Designing a minibinder against a dinitrogenase iron-molybdenum cofactor protein

The target is a protein annotated as dinitrogenase iron-molybdenum cofactor, from an unclassified Candidatus Izimaplasma. Its site combines a helix, neighbouring strands and loops, and the N-terminal stretch, with aromatic side chains set among charged ones.

Target sequence: MAIIMNVKEVKVIAICANDTDTESNVASRFARCEYYTVYNHETLEFTFYKNIAKDEMSGAGGKAAKQISDLNVDVVLVPEVGPKAYDALEAFEIDIYRYTKSYSVRDAVYEFYENNLERVTSFTKKGKH

Starting binder, 87 residues: MLEEIKRITEEVVREVGLDPNSEPGKAIQRLLDSLERYTKKLEEIENDKNDPDKDDKEWKIEMLYIYIRILTKRLFKLLKQVREAAQ

A model of the two together, with the target as the first chain:
């Protein structure tokens, strides 16, 4: 029986956010939210980045994924993810977890580390699960 | 709590005769190093008497406890696997 030793330490988490108040609720959209808030577990601090893809006519998911990749993010917490965003995040080797409640940003990070968020292994289909 | 975790780890390593340069031995050491780092950070935050933002401090303390628990679980799972592999 093989010994399981491949456990990645997650240090940098991006969270979809509406503003720069980490006590405010997470966003209800991935590609068109106002901010990507980045939590660094080594420092226990949050940094706030305006989503550069928010107003794109098309391709917002891919552009948002690129922005997140440029911040050296290990994991992104999303309410949903479309097929192009999913493909891009996977290509950048960014793990995706889904929140289904309107947590505060801080609480979403807490729930992630408590292993209470679902790992996303396929894109979110409209009107389906 | 860190001292007890180290004691248990040393007992298993000794029982198995685990090579510290093996992949499991290196993984155990990495987990112990991480546990020590986060335990020290927790002690620093708990001992900080000047705290202008009590909610921020409490949130950080909670996050450190969670992560220490996660690392401890990973360590004990690895120790169990190592012990079983050596039977």
């Amino acid at each position: 029986m093989a010994i399981i030793m491949n456990v990645k330490e997650v240090k940098v988490i991006a969270i979809c956010a509406n503003d720069t108040d980490t006590e405010s609720n997470v966003a209800s959209r991935f590609a068109r939210c106002e901010y990507y808030t980045v939590y660094n577990h080594e420092t226990l601090e949050f940094t706030f980045y305006k989503n550069i893809a928010k107003d794109e006519m098309s391709g917002a998911g891919g552009k948002a994924a690129k922005q997140i990749s440029d911040l050296n993010v290990d994991v992104v917490l999303v309410p949903e993810v479309g097929p192009k965003a999913y493909d891009a995040l996977e290509a950048f080797e960014i793990d995706i977890y889904r929140y289904t409640k309107s947590y505060s940003v801080r609480d979403a990070v807490y729930e992630f580390y408590e292993n209470n968020l679902e790992r996303v292994t396929s894109f979110t289909k409209k009107g389906k699960h | 709590m860190l001292e007890e975790i180290k004691r248990i780890t040393e007992e298993v390593v000794r029982e198995v005769g685990l090579d510290p340069n093996s992949e499991p031995g290196k993984a155990i050491q990495r987990l112990l190093d991480s546990l020590e780092r986060y335990t020290k950070k927790l002690e620093e935050i708990e001992n900080d008497k000047n705290d202008p933002d009590k909610d921020d401090k409490e949130w950080k303390i909670e996050m450190l406890y969670i992560y220490i628990r996660i690392l401890t679980k990973r360590l004990f799972k690895l120790l169990k696997q190592v012990r079983e592999a050596a039977q």

The binder rests its second and third helices against the target's Arg106 to Glu114 helix, its Tyr39 to Phe46 segment, and its loop from Ile4 to Glu9. All the structures and binding effects described here are computed, and none is measured. Each variant makes one or more replacements in the incumbent, the best binder so far, and is compared with it.

1. What does Ile66→Ala, in the binder's third helix, do? Predicted binding is greatly improved. Isoleucine lies against the target's Tyr110 and Glu114, while alanine keeps the contact with Tyr110. Since trimming the side chain helps, a reasonable inference is that the branched isoleucine crowds the target helix and a methyl group fits more comfortably. This variant becomes the incumbent.

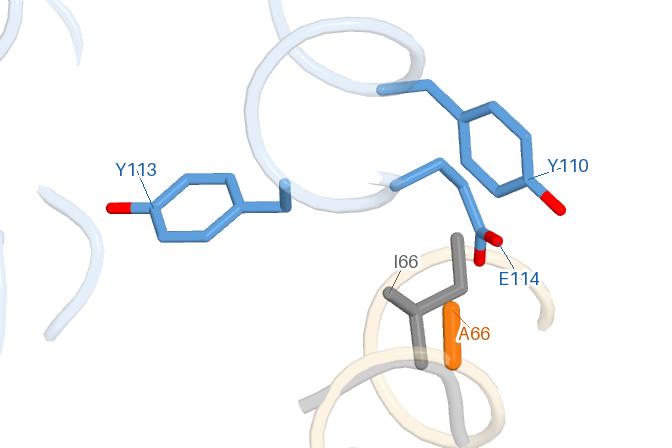
Ile66→Ala, with the old side chain in gray, the new one in orange, and the target's Tyr110, Tyr113 and Glu114 in blue. Each close-up shows one of several predicted models, with close polar atoms joined by dashes; a bond that most other predictions lack is treated as absent in the text.

2. How does Ile70→Ala/Lys73→Arg/Arg74→Leu, further along that helix, fare? Predicted affinity increases. Position 70 only grazes the target's Tyr113 with either side chain. Arg73 hydrogen-bonds to the backbone of that tyrosine, whereas lysine has no lasting partner. Leu74 rests on the target's Val7, replacing an arginine that just brushes the target's Lys8. Either the hydrogen bond or the nonpolar contact could help, but this variant cannot separate them. All three replacements are carried forward.

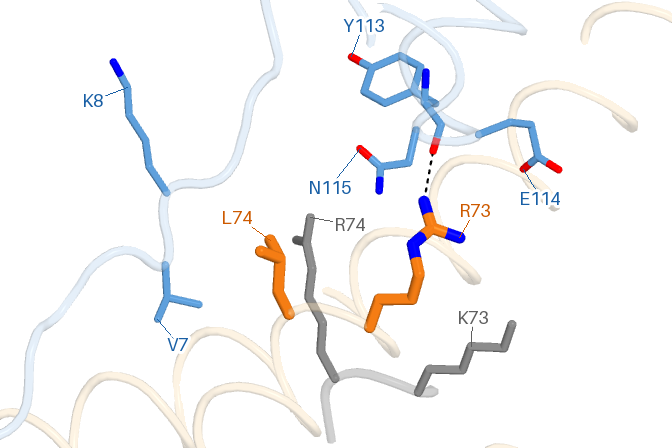
Arg74→Leu and Lys73→Arg beside the target's Val7, Lys8, Tyr113, Glu114 and Asn115.

3. What follows from Leu74→Lys? Predicted binding is much weaker, and leucine stays. Lysine gives up the contact with the target's Val7 for a hydrogen bond to the backbone of the target's Lys8, and the binder's Leu78 also loses that valine. This part of the loop appears to prefer a nonpolar partner to a long, charged one.

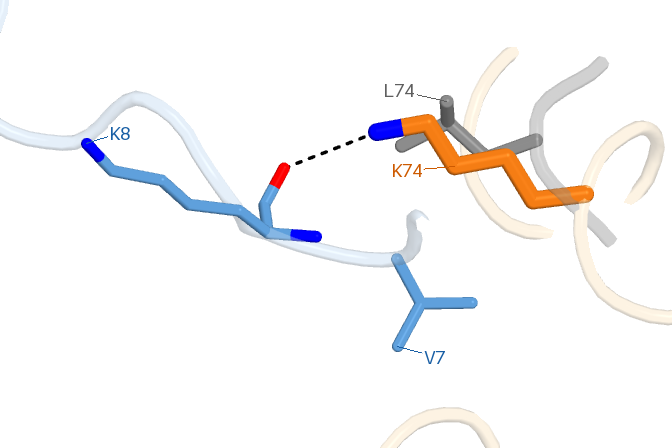
Leu74→Lys near the target's Val7 and Lys8.

4. Does Tyr38→His, in the second helix, change anything? Predicted binding is stronger. Tyrosine leans on the target's His41 and hydrogen-bonds to its Glu42, whereas histidine both touches His41 and hydrogen-bonds to it. The smaller polar ring may match this loop more closely, even though the salt bridge from the binder's Arg37 to the target's Glu42 disappears. His38 joins the incumbent.

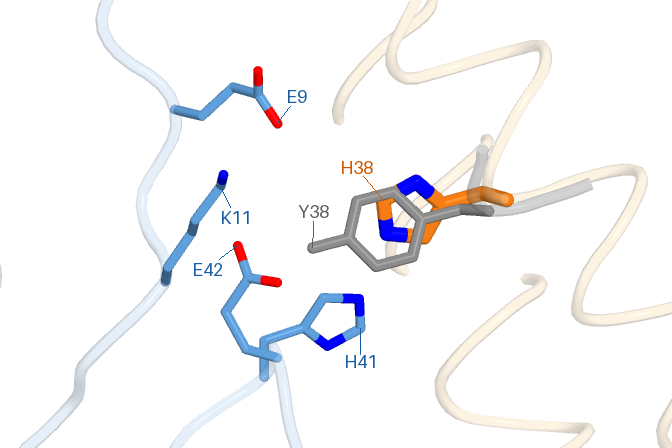
Tyr38→His among the target's Glu9, Lys11, His41 and Glu42.

5. What happens with His38→Asn/Trp59→Ile/Tyr67→Thr, spread over both helices? Predicted affinity decreases sharply. Asn38 hydrogen-bonds to the target's Glu9 and His41, and Thr67 bonds to His41 where tyrosine bonds to Glu9. Ile59 still meets the target's Arg106 but loses the tryptophan's contacts with the target's Tyr39 and Phe46, and the binder shifts on the site. Lost aromatic packing is a plausible cause, though no replacement is isolated. The incumbent stands.

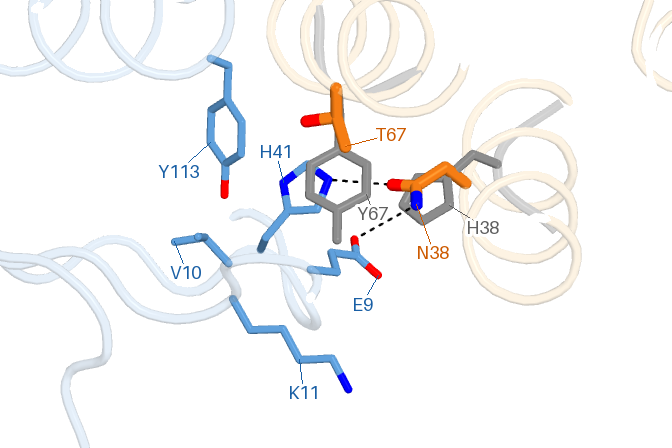
Tyr67→Thr and His38→Asn with the target's Glu9, His41 and Tyr113.

6. What is the effect of Tyr65→Lys, in the third helix? Predicted binding is essentially unchanged. Neither side chain keeps in contact with the target, which probably explains why exchanging an aromatic ring for a positive charge matters so little. The incumbent keeps its tyrosine.

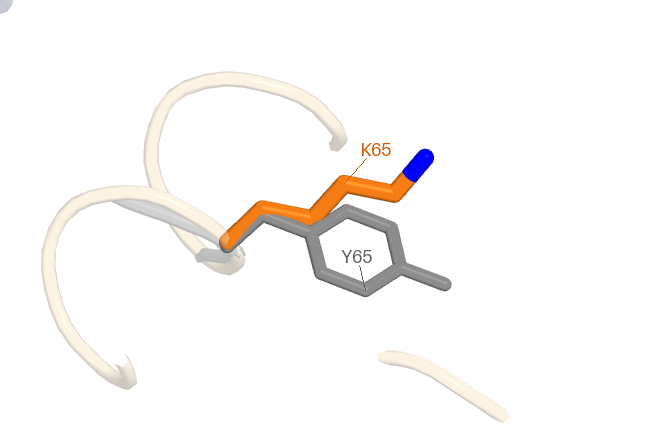
Tyr65→Lys, with no target residue near enough to be drawn.

7. How does the binder respond to Arg69→Lys, one turn along? Predicted binding is reduced. Both residues form a salt bridge with the target's Glu114, so charge alone does not explain the difference. Arginine's longer reach and broad guanidinium group may give a better geometry, and the binder's Ala70 also slips off the target's Tyr113 in this variant. Arg69 is retained.

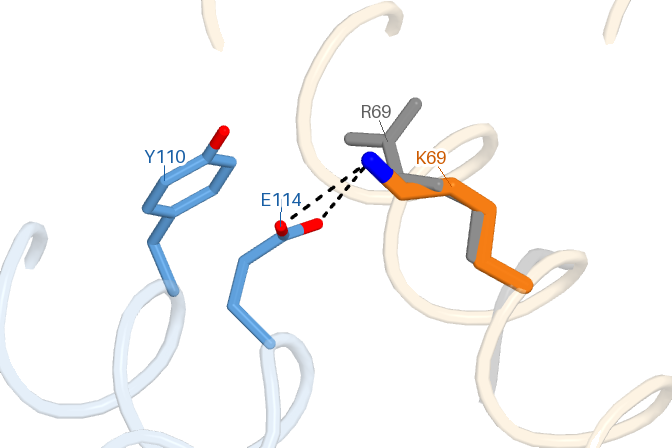
Arg69→Lys next to the target's Tyr110 and Glu114.

8. Where does Leu35→Ile/Glu62→Asp/Tyr67→Gly leave the design? Predicted affinity is about the same. Position 35, in the second helix, has no stable target contact either way, while Asp62 settles against the target's Tyr110. Gly67 loses the tyrosine's hydrogen bond to the target's Glu9 and scarcely reaches its His41 and Tyr113. Gains elsewhere, such as the binder's Met63 meeting that histidine, might compensate, or the tyrosine may contribute less than its contacts suggest. Nothing is carried forward.

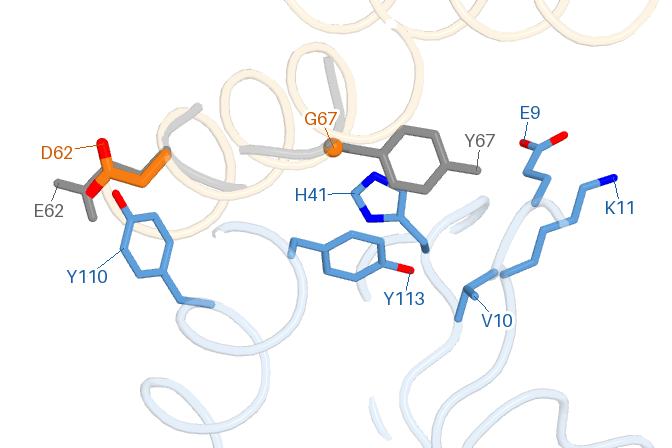
Tyr67→Gly and Glu62→Asp with the target's Glu9, His41, Tyr110 and Tyr113.

9. What comes of Asp56→Phe, near the start of the third helix? Predicted binding is weaker. Aspartate forms a salt bridge with the target's Arg106, while phenylalanine lies against that arginine and the target's Phe46. The bridge between the binder's Lys60 and the target's Glu45 goes as well. Added nonpolar contact seems not to repay the lost charge pairing, and Asp56 stays.

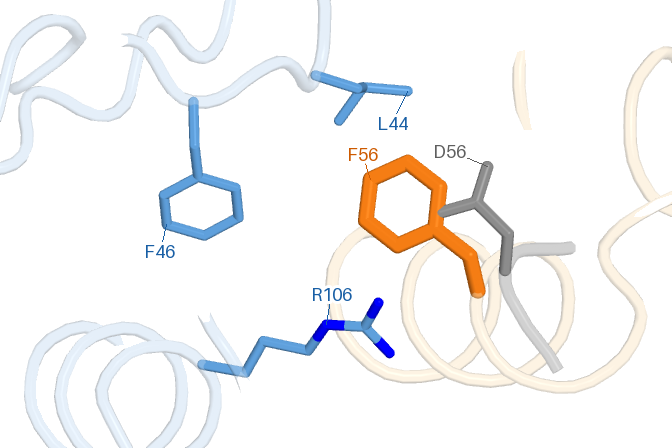
Asp56→Phe beside the target's Leu44, Phe46 and Arg106.

10. How does Arg30→Lys/Ser34→Asp/Ala66→Met compare with the incumbent? Predicted binding is greatly reduced, and the variant is dropped. In the second helix, Lys30 gains a salt bridge to the target's Glu9, but Asp34 puts a negative charge beside that same glutamate, where serine offers a hydrogen bond. Met66 reaches the target's Tyr113 as well as its Tyr110 and Glu114, and the binder sits differently. Charge repulsion and renewed crowding at position 66 are both plausible causes.

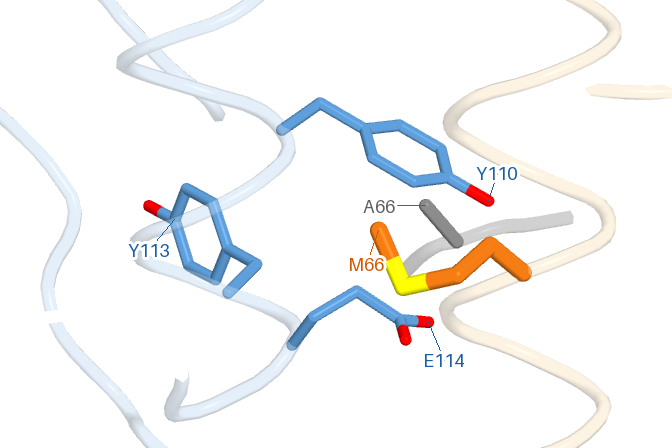
Ala66→Met against the target's Tyr110, Tyr113 and Glu114.

11. What does Glu62→Asp do alone? It leaves predicted binding unchanged. Aspartate rests on the target's Tyr110, which glutamate only skims, and the other contacts hold as they are. Either acidic side chain seems acceptable here, so a closer contact need not bring a benefit. The incumbent keeps Glu62.

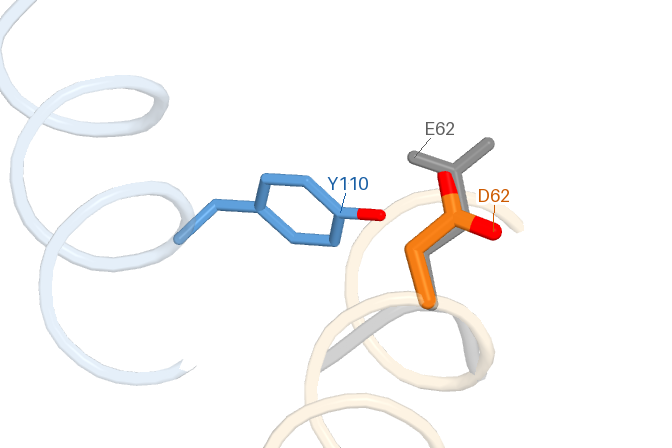
Glu62→Asp beside the target's Tyr110.

12. What about Arg30→Lys/Asp56→Glu/Ala66→Leu? Predicted affinity decreases steeply. Lys30 finds no steady partner this time, and Glu56 preserves the salt bridge to the target's Arg106. Leu66 adds contact with the target's Tyr113, while the binder's His38 loses its hold on the target's His41. Although leucine is not tested alone, the result fits the pattern seen with isoleucine and methionine, suggesting that position 66 has little room. The incumbent remains.

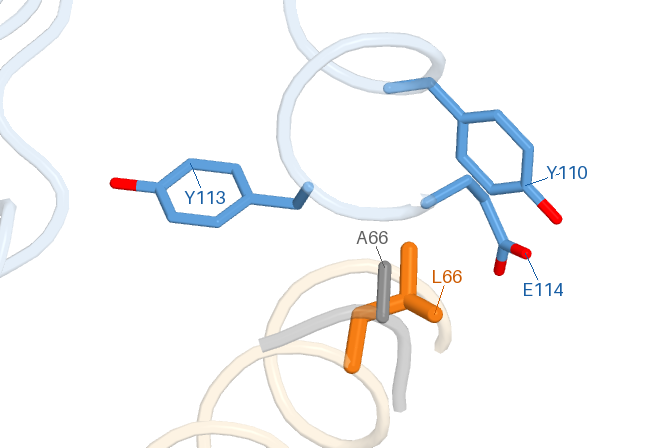
Ala66→Leu against the target's Tyr110, Tyr113 and Glu114.

13. How does Tyr67→Gly fare by itself? Predicted binding is about the same. Glycine again gives up the hydrogen bond to the target's Glu9 and most of the contact with its His41 and Tyr113. The companion replacements in variant 8 are therefore not needed to make glycine tolerable. The contacts do not explain why so large a side chain can go at no apparent cost. Tyr67 stays in the incumbent.

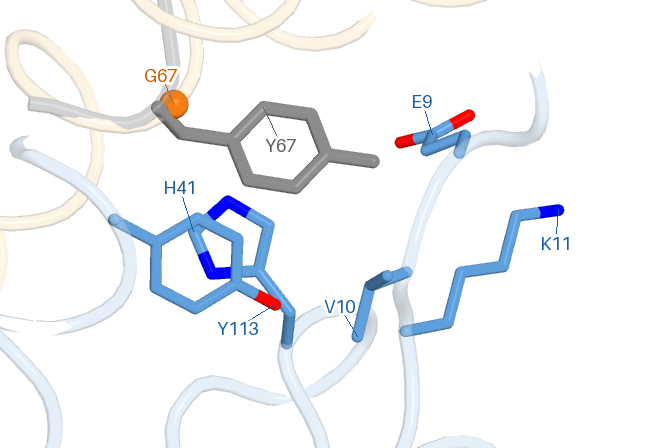
Tyr67→Gly among the target's Glu9, Val10, Lys11, His41 and Tyr113.

14. Does Ile28→Val, in the second helix, make a difference? Predicted affinity is effectively unchanged. Neither residue engages the target consistently, and valine keeps the branched, nonpolar character of isoleucine, which probably makes it an easy exchange. The salt bridge from the binder's Lys60 to the target's Glu45 is lost without evident cost, hinting that it is dispensable. Ile28 is kept.

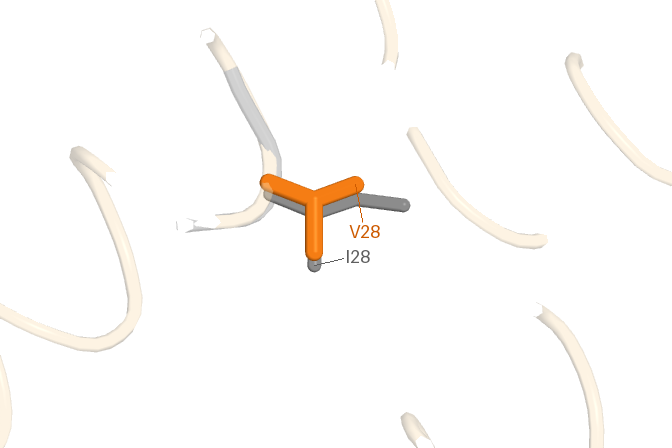
Ile28→Val, with no target residue close enough to appear.

15. What results from Gln81→Met, toward the end of the third helix? Predicted binding holds about level. Glutamine lies on the target's Ile4 and Met5 and hydrogen-bonds to the latter's backbone, whereas methionine only brushes the target's Asn6 and Val7. Contacts so near the target's N-terminus may count for little, perhaps because chain ends tend to be mobile. The replacement is not adopted.

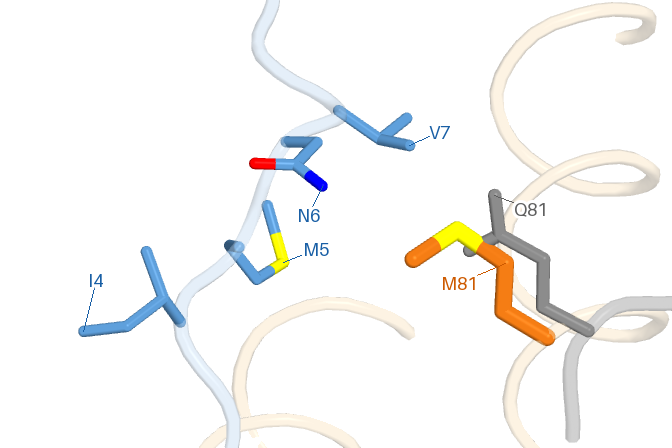
Gln81→Met alongside the target's Ile4, Met5, Asn6 and Val7.

16. What does Tyr67→Ser bring? Predicted binding is far weaker. Serine touches and hydrogen-bonds to the target's His41 but loses the target's Glu9 and Tyr113. Removal of the ring cannot be the whole reason, since glycine is tolerated. The binder's His38 loses its own bond to His41, so the short hydroxyl may compete for that partner. This is tentative, because the same bond disappears harmlessly in variant 8. The incumbent holds.

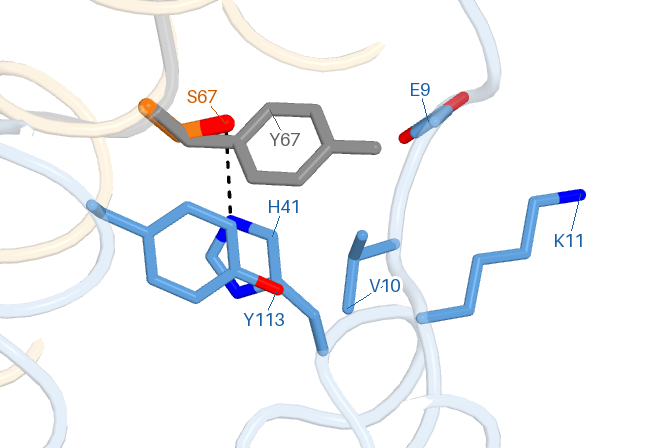
Tyr67→Ser with the target's Glu9, His41 and Tyr113.

17. How does the design do with Ile45→Met/Tyr67→Arg/Ala86→Gly? Predicted affinity decreases greatly. Position 45 still just grazes the target's Leu44, and position 86 has no regular partner. Arg67 forms a salt bridge with the target's Glu9, hydrogen-bonds to its Val10 backbone and its His41, and keeps the packing on His41 and Tyr113. These contacts do not account for the loss. Burying a charge may be costly, or glycine may loosen the end of the third helix, but neither effect is isolated. The variant is set aside.

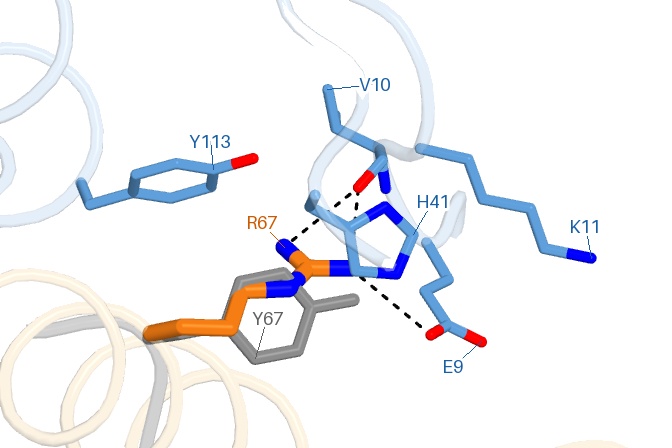
Tyr67→Arg among the target's Glu9, Val10, Lys11, His41 and Tyr113.

18. What is the outcome of Asp55→Gln/Trp59→Leu/Tyr67→Phe, all in the third helix? Predicted binding is much reduced. Gln55 loses a faint contact with the target's Arg106. Leu59 keeps the target's Phe46 and Arg106 but no longer reaches its Tyr39. Phe67 preserves the ring packing but lacks the hydroxyl that bonds to the target's Glu9, and the binder moves on the site. As in variant 5, positions 59 and 67 change together, so their shares are unknown. None of these replacements is kept.

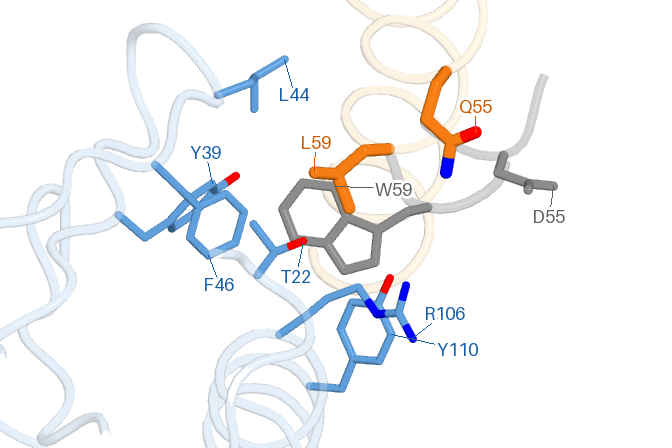
Trp59→Leu and Asp55→Gln near the target's Tyr39, Leu44, Phe46 and Arg106.

19. What happens with Trp59→Gln? Predicted binding is much weaker. Glutamine retains contact with the target's Arg106 but loses its Tyr39 and Phe46. This single replacement suggests that the broad indole ring is needed to span those aromatic residues, a reading that also fits the variants carrying isoleucine and leucine here. Trp59 stays.

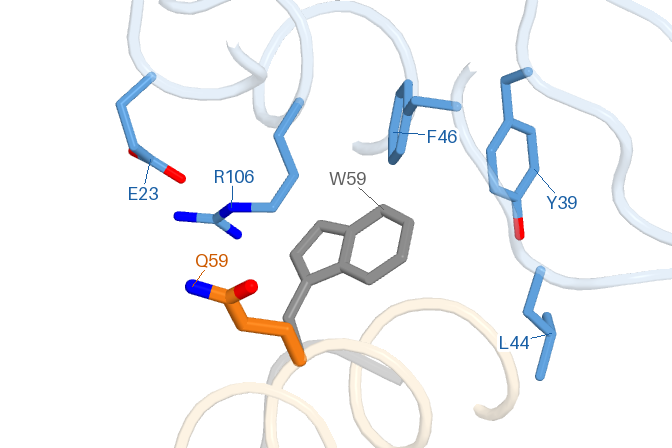
Trp59→Gln beside the target's Tyr39, Leu44, Phe46 and Arg106.

The best design overall is variant 4, which carries Tyr38→His/Ile66→Ala/Ile70→Ala/Lys73→Arg/Arg74→Leu. Its predicted binding is far stronger than that of the starting binder, and its interface is modelled with confidence.

Final binder sequence: MLEEIKRITEEVVREVGLDPNSEPGKAIQRLLDSLERHTKKLEEIENDKNDPDKDDKEWKIEMLYAYIRALTRLLFKLLKQVREAAQ

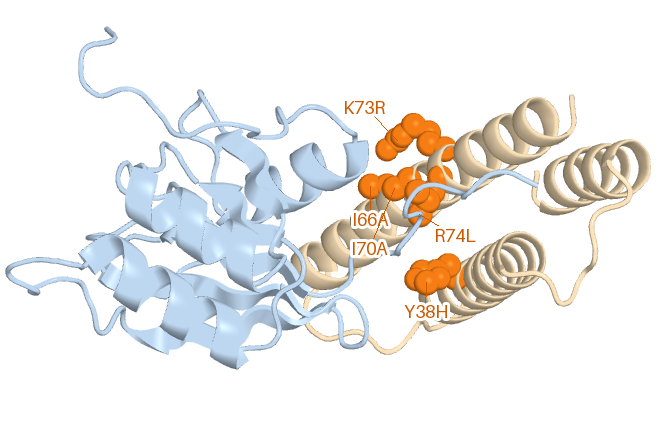
The whole final complex, with the target in pale blue, the binder in pale orange, and the side chains that differ from the start as orange spheres.

Against this target, the predictions favor a large aromatic at binder position 59, where tryptophan covers the target's Tyr39, Phe46 and Arg106, and a small residue at 66, where alanine meets the target's Tyr110. They favor nonpolar leucine at 74 against the target's Val7, and histidine at 38 to pair with the target's His41. For charge pairing, they prefer the binder's Asp56 opposite the target's Arg106, and arginine over lysine at 69 opposite the target's Glu114. The binder's Ala70 and Arg73 belong to the best design, but their separate contributions are untested.

The predictions are tolerant of the replacements tried at binder positions 28, 62, 65 and 81. They argue against bulk at 66, a smaller side chain at 59, lysine at 74, phenylalanine at 56 and, less certainly, an acid at 34 beside the target's Glu9. At binder position 67 they accept tyrosine or glycine and disfavor serine, while threonine, arginine and phenylalanine appear only in combined variants with much weaker predicted binding.